Side-chain replacements in a minibinder against a C6 domain-containing protein

The target is a C6 domain-containing protein from Onchocercidae, possibly a single domain of it: MNAKIILIFTSTCIISLDACGPFTPKHTACQMCKPFETNLIRRNSSFVFVEKITVSYGMNNDKCKFAVLQCSNPAAKDILIEWYDQSGTGVGITGVITYTLKVIALITCDYNSQWILTENDQTEIIQSATCEYIQ

The starting binder is: NEFLDRLVELMKKGSADAMYALLDILIASPDKELAADFVKQVKEVFENTKSPTIKKLIKFLARALQILVFDSKPDEFNEVVESILNA

This is the structural model for those sequences.
């Protein structure tokens, strides 16, 4: 064995004597999602407005990261969250015809460190979102 | 109108910006007969698209039209808008 390889491996294994083999915990990837991006798009419309999304993070029972996104505006007559993939393409919408001033969504971090939207038995890999409303 | 046709084609590709530009034009330029013909084209896109995202965007557009211009549009326009919302 090359001594340089042993030194690199030793620096990652020092703490775990007999348990050194499981240094790659299977669930750490689903804790490694970066903060979710929420202010990507400004609308060029006289009638459709953008509102700030409030993001709250937590850990689910599987020890994976999740995020709750909330958006509200007291002037809204309808309000939604639009979801975008890595290319900036719209891939999902939460809300629409809710008759409320508020929209709430839940996203989860997967084992590939990607944010996942799951709605209506469909999943989408999402990169960012905007909150849009009419008044 | 060639400009509106181009916006409809972008809407078919999932452009929310095109859809919101179409909304603004319809509200600001109140040619009632053009508006009725145009919303029928929007309904055709709604019915033919397989994208749940495009369907939801078109429902949001229809909701905006109902709120903003319902009282200023002919019944045929409003019937198309309501058929989208109830689908």
């Amino acid at each position: 064995m090359n001594a340089k390889i042993i030194l690199i491996f030793t620096s990652t294994c020092i703490i775990s004597l007999d348990a050194c083999g499981p240094f790659t915990p299977k669930h750490t990837a689903c804790q490694m999602c970066k903060p979710f991006e929420t202010n990507l798009i400004r609308r060029n419309s006289s009638f459709v407005f953008v509102e700030k999304i409030t993001v709250s993070y937590g850990m689910n029972n599987d020890k994976c990261k999740f995020a709750v996104l909330q958006c509200s505006n007291p002037a809204a007559k309808d309000i939604l969250i639009e979801w975008y993939d890595q290319s900036g393409t719209g891939v999902g919408i939460t809300g629409v015809i809710t008759y409320t001033l508020k929209v709430i969504a839940l996203i989860t971090c997967d084992y590939n460190s990607q944010w996942i939207l799951t709605e209506n038995d469909q999943t989408e890999i999402i990169q960012s979102a905007t909150c849009e409303y009419i008044q | 109108n060639e400009f509106l046709d181009r916006l409809v084609e972008l809407m078919k590709k999932g452009s929310a910006d095109a859809m919101y530009a179409l909304l603004d034009i319809l509200i600001a330029s109140p040619d009632k007969e053009l508006a009725a013909d145009f919303v029928k084209q929007v309904k055709e896109v709604f019915e033919n698209t397989k994208s749940p995202t495009i369907k939801k965007l078109i429902k949001f557009l229809a909701r905006a039209l109902q709120i903003l211009v319902f009282d200023s549009k002919p019944d045929e326009f409003n019937e198309v808008v309501e058929s989208i919302l109830n689908a």

The structures and binding effects described here, however plausible, are computed predictions and not measurements.

Trial 1. Is the binder combination F60->M, L68->A and L85->V an upgrade on the starting design, our baseline?

Result: No, a predicted downgrade. These replacements remove an aromatic ring and shorten two leucines in helices 4 and 5, so lost hydrophobic bulk may be the cost. Neither design can be placed reliably on the target, so contacts cannot confirm this.

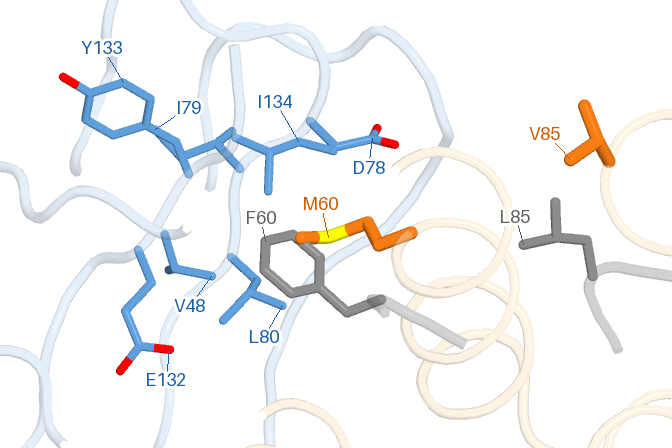
F60->M and L85->V, with old side chains gray, new ones orange, and target residues including V48, L80 and I134 blue. Each close-up shows one of several predicted models, with close polar atoms joined by dashes; the text counts only contacts that most of the models share.

Trial 2. Is binding to the target preserved with D17->N, F60->I and L85->V?

Result: No, it is predicted to be reduced. Helix 2 loses a negative charge, while binder positions 60 and 85 again shrink. With the docking still uncertain, no single replacement can be blamed.

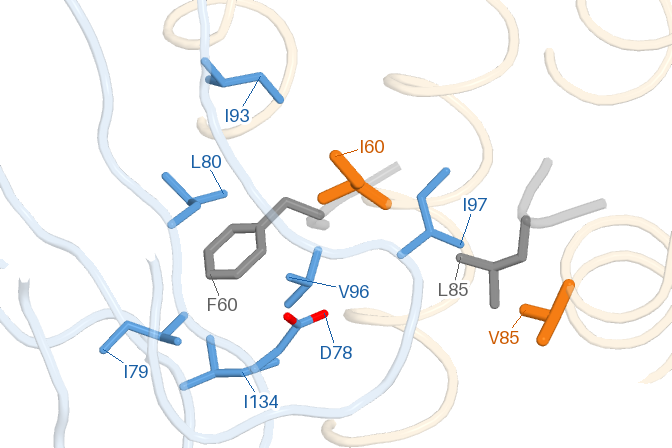
F60->I and L85->V, shown with target D78, L80 and I134.

Trial 3. Is it true that P52->A would leave binding unaffected?

Result: Yes, essentially unaffected in the prediction. Alanine lifts proline's backbone constraint at the start of helix 4, but the binder still finds no well-defined position on the target.

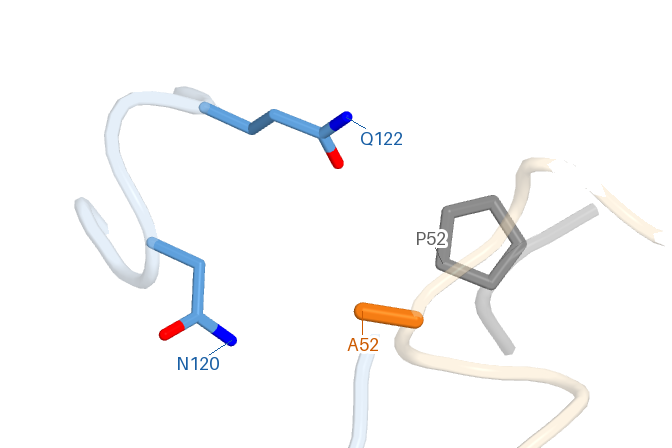
P52->A, shown with target N120 and Q122.

Trial 4. What is the call on T53->S, K73->Y and N78->F: keep, cut, or indifferent?

Result: Indifferent; predicted binding is flat. Helix 4 loses a methyl group, and a loop and helix 5 each gain an aromatic ring, without any dependable interface emerging.

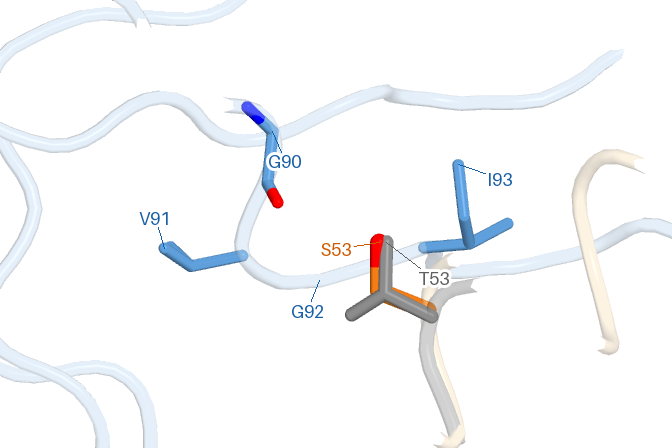
T53->S, shown with target V91, G92 and I93.

Trial 5. Would a variant with K59->A, F60->L and L85->H bind better or worse than the baseline?

Result: Worse, as modelled. Every set that alters both binder F60 and L85 has fallen behind, suggesting that at least one of these hydrophobic residues matters. There are no trustworthy contacts to say which.

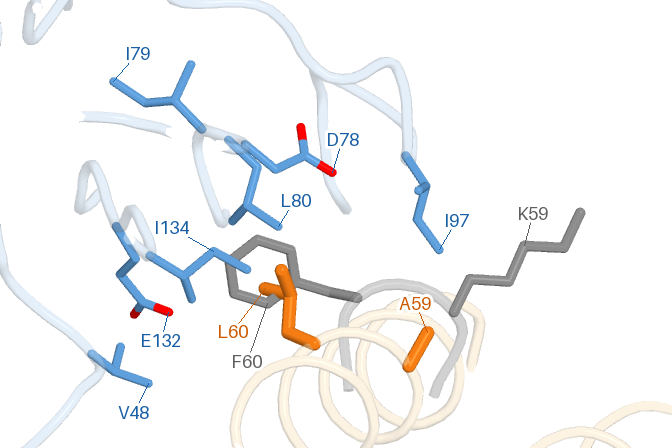
F60->L and K59->A, shown with target L80, I97 and I134.

Trial 6. Should we expect A16->S to leave binding intact, or change it?

Result: Change it, with a large predicted gain. The binder now docks in a well-defined way, and its new hydroxyl in helix 2 hydrogen-bonds to target R43 and E82. Serine can both donate and accept hydrogen bonds, which probably suits this oppositely charged pair as alanine's methyl cannot. This variant becomes the baseline.

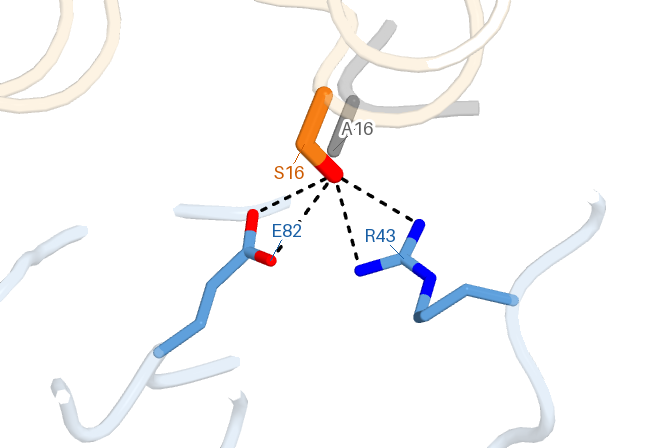
A16->S, shown with target R43 and E82.

Trial 7. Is K56->V an upgrade?

Result: No, a large predicted downgrade. In helix 4, binder K56 lies against target I93, hydrogen-bonds to its backbone and forms a salt bridge with target E119. Valine retains only the packing. New contacts from binder T53 to target I93 and binder F60 to target V48 do not compensate, so lysine's long reach and charged tip appear important.

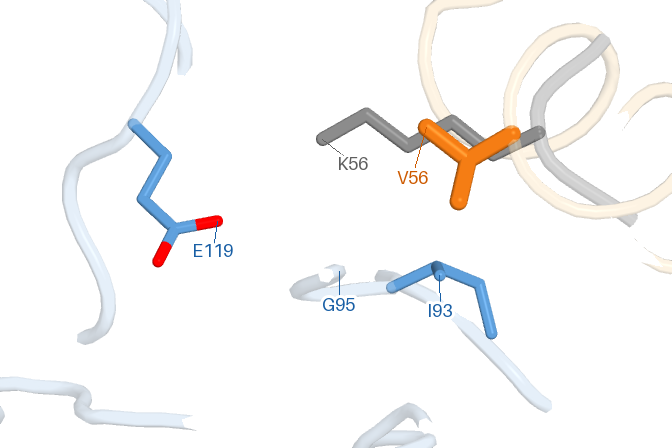
K56->V, shown with target I93, G95 and E119.

Trial 8. Is binding preserved in the L61->V variant?

Result: Yes, predicted binding is essentially preserved. Neither side chain at this helix 4 position steadily touches the target. Elsewhere, binder T53 and F60 gain packing against target I93 and V48, respectively, and binder D24 shifts a hydrogen bond from target S45 to S46. Binder S16 and Y20 lose their contacts with target R43, so gains and losses may cancel.

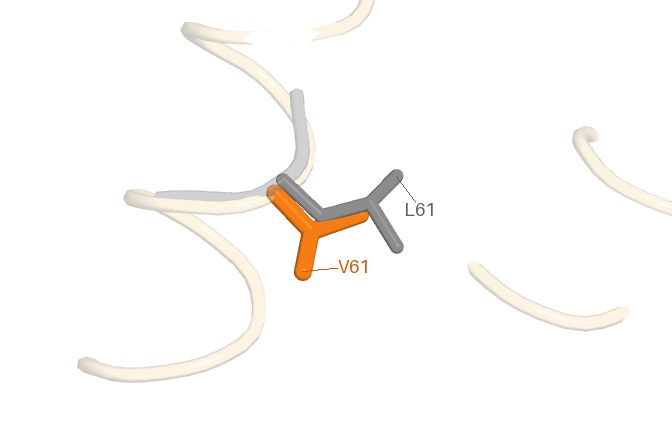
L61->V, with no target residue near enough to draw.

Trial 9. How should we call A28->G, T53->S and L61->V: keep, cut, or indifferent?

Result: Keep; predicted binding improves. Binder T53 rests against target G92, whereas serine also reaches target I93 and hydrogen-bonds to its backbone. Binder positions 28 and 61 make no lasting target contact. Binder F60 picks up target V48, while binder Y20 and I67 lose packing against target E132 and I134, respectively.

The serine's hydrogen bond may help, but it is not tested alone, and the same replacement was part of the neutral set in trial 4. All three replacements enter the baseline.

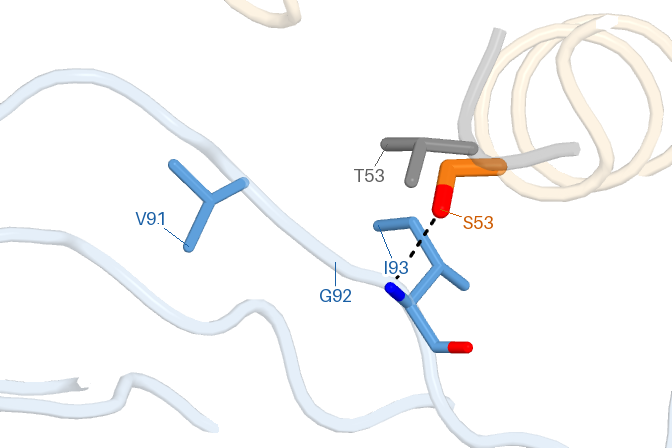
T53->S, shown with target V91, G92 and I93.

Trial 10. Would a variant carrying S16->T, K59->M and L68->M bind the target better or worse than the baseline?

Result: Far worse, in the prediction. The methionines at binder positions 59 and 68 maintain packing against target I97 and F47. Threonine keeps the hydrogen bond to target E82 and presses against that residue, but loses target R43. Its extra methyl may crowd the site. However, trial 8 loses the same bond harmlessly, and the methionines could share the blame.

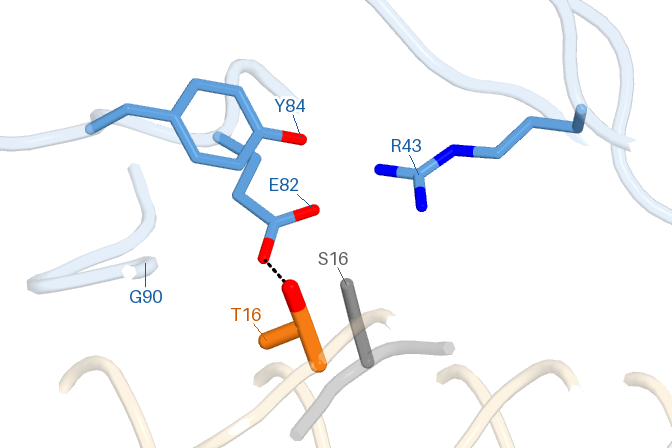
S16->T, shown with target R43, E82 and Y84.

Trial 11. Is the combination Y20->F, F60->Y and L68->M an upgrade?

Result: No, a steep predicted downgrade, and the docking becomes uncertain. In the baseline, binder Y20 lies against target R43 and V48 and hydrogen-bonds to target E132, which phenylalanine's side chain cannot do. Binder F60 nestles among target V48, D78, L80, Y133 and I134, where an added hydroxyl may fit poorly. Binder L68, against target F47, changes too, so the causes cannot be separated.

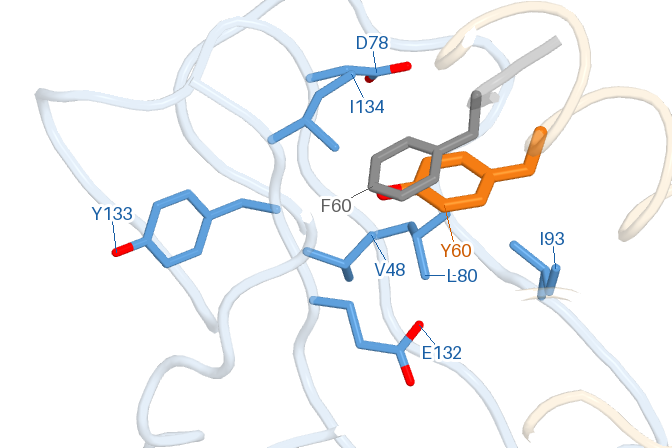
F60->Y, shown with target V48, D78, L80, Y133 and I134.

Trial 12. Does the D17->P variant preserve binding?

Result: No, computed binding is reduced. Binder D17 forms a salt bridge with target R43, which proline only grazes, and neighbouring binder S16 also loses its bond to that arginine. The missing charge is a likely cause, and proline may also disturb the backbone of helix 2.

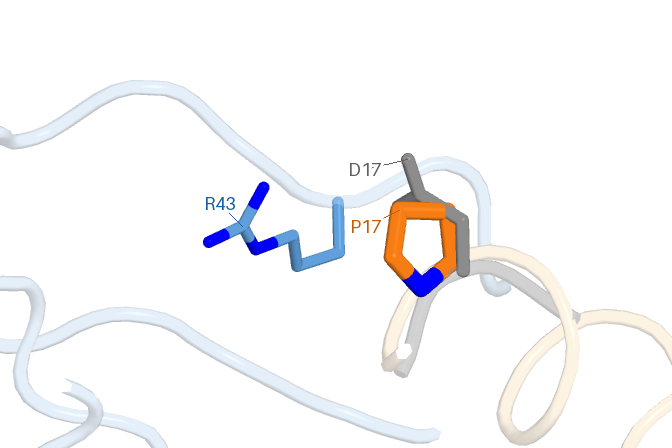
D17->P, shown with target R43.

Trial 13. Is it true that S16->E would leave binding unaffected?

Result: No, binding is predicted to drop sharply. Serine's hydrogen bonds to target R43 and E82 give way to a complex with no reliable arrangement. Glutamate might seem a good partner for the arginine, but it is probably too long here and would bring negative charge close to target E82.

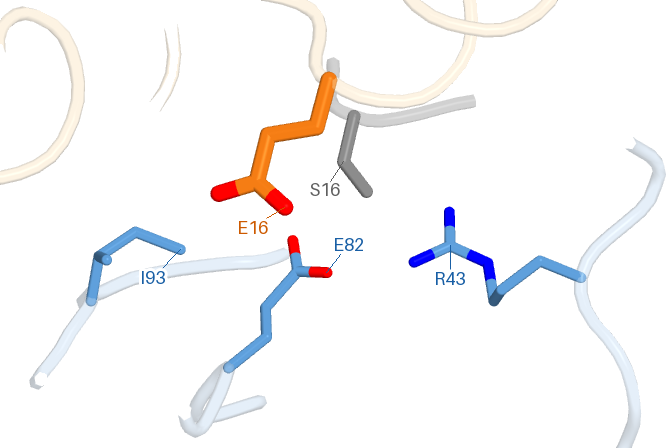
S16->E laid onto the baseline's pose, with target R43, E82 and I93.

Trial 14. Keep, cut, or indifferent: which fits S51->N, S53->N and Q66->E?

Result: Indifferent; modelled binding is flat. Binder N53 keeps serine's contacts with target G92 and I93 and adds a hydrogen bond to the backbone of target V91. Binder position 51, in a loop, has no steady partner either way, and position 66 loses only a glancing touch on target Y99. An extra hydrogen bond need not bring a net gain.

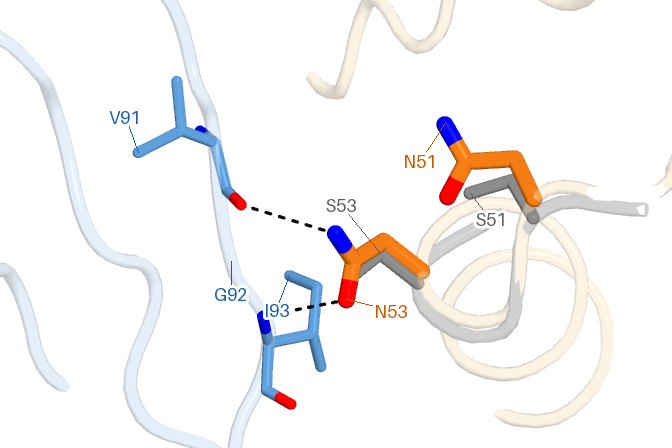
S53->N and S51->N, shown with target V91, G92 and I93.

Trial 15. Would a variant with S16->T, D24->F and I27->V bind better or worse than the baseline?

Result: Much worse, as predicted, with no dependable placement. Binder D24 hydrogen-bonds to target S45 and the backbone of S46, and both it and binder I27 lean on target F47. Phenylalanine cannot make those bonds, and valine has less reach. With binder S16 also altered, helix 2 plausibly loses its hold at several points.

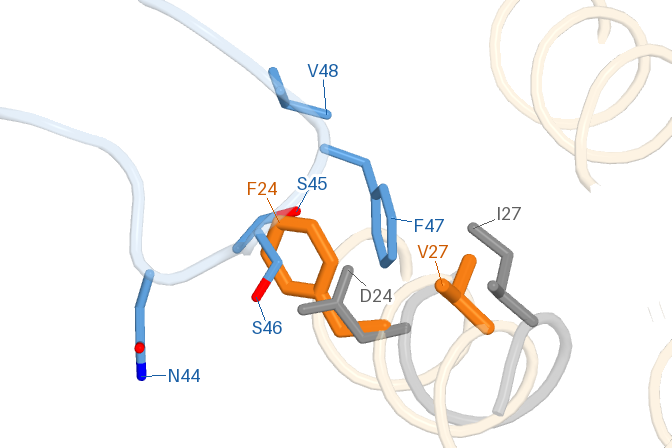
D24->F and I27->V laid onto the baseline's pose, with target S45, S46 and F47.

Trial 16. Should we expect F60->M, R63->E and Q66->F to leave binding intact, or change it?

Result: Change it, much for the worse in the prediction, and the binder's position is no longer clear. Helix 4 loses the ring of F60 and reverses the charge of R63, which lay against target Y99 and I134. It also gains a bulky ring where Q66 only brushed target Y99. Any of these could contribute.

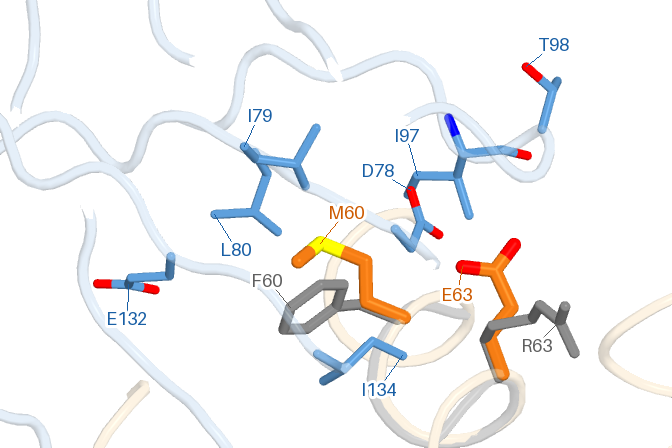
F60->M and R63->E laid onto the baseline's pose, with target D78, L80 and I134.

Trial 17. Is F60->L on its own an upgrade?

Result: No, a large predicted downgrade. Leucine still meets target D78, L80 and I134, but no longer reaches V48 or Y133. This isolated replacement suggests that hydrophobicity alone is insufficient, and that phenylalanine's broad, flat ring is needed to span the patch.

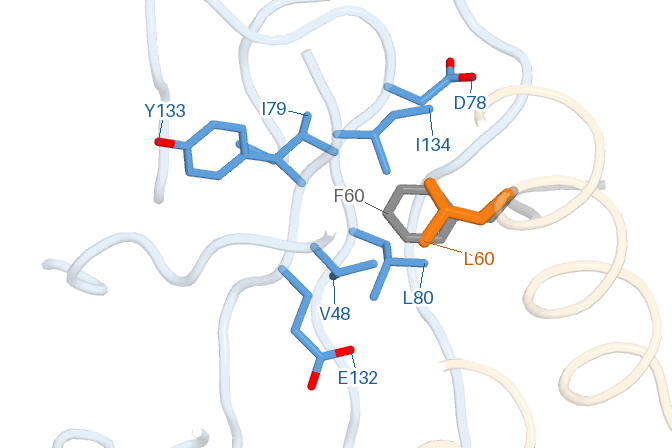
F60->L, shown with target V48, D78, L80, Y133 and I134.

Trial 18. Is binding preserved in the L22->A variant?

Result: Preserved and improved, according to the prediction. Neither residue at this helix 2 position makes sustained contact with the target, although nearby binder Y20 regains packing against target E132. The smaller side chain may let the helix settle differently, but direct contacts do not explain the gain. The replacement joins the baseline.

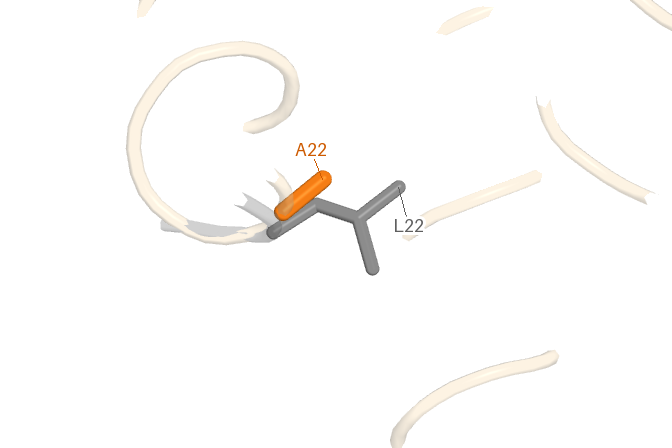
L22->A, with no target residue near enough to draw.

The best design in the series carries A16->S, L22->A, A28->G, T53->S and L61->V. It has a well-defined modelled interface and is predicted to bind far better than the start.

Its sequence is: NEFLDRLVELMKKGSSDAMYAALDILIGSPDKELAADFVKQVKEVFENTKSPSIKKLIKFVARALQILVFDSKPDEFNEVVESILNA

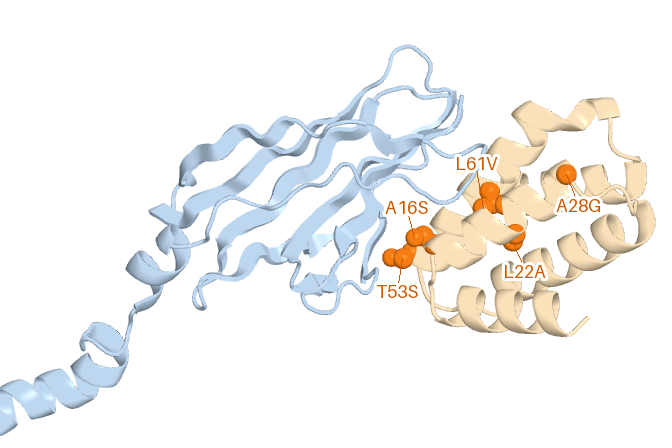
The whole final complex, with the target pale blue, the binder pale orange, and side chains that differ from the start as orange spheres.

What does this target want from a binder? The predictions favor an interface carried by helices 2 and 4. On helix 2, they favor a small hydroxyl side chain, serine, at position 16 for target R43 and E82, and aspartate at 17 to pair with that arginine. Binder Y20 bonds to target E132, while binder D24 and I27 hold the target loop from S45 to F47, though these three are only varied in combinations.

On helix 4, the predictions favor phenylalanine at 60, spanning the largely hydrophobic patch around target V48, L80, Y133 and I134. They also favor lysine at 56, whose hydrogen bond to the backbone of target I93 persists in the final model, although its salt bridge does not. Binder position 53 appears to accept serine or asparagine beside target G92 and I93. Binder L57, R63, A64, I67 and L68 supply the surrounding packing.

The predictions argue against alanine or glutamate at binder position 16, proline at 17, valine at 56 and leucine at 60. Threonine at 16 and the other replacements at 60 are suspect too, but appear only alongside other changes. Smaller side chains are accommodated at binder positions 22, 28 and 61, away from direct contact, and only alanine at 22 shows a predicted benefit by itself.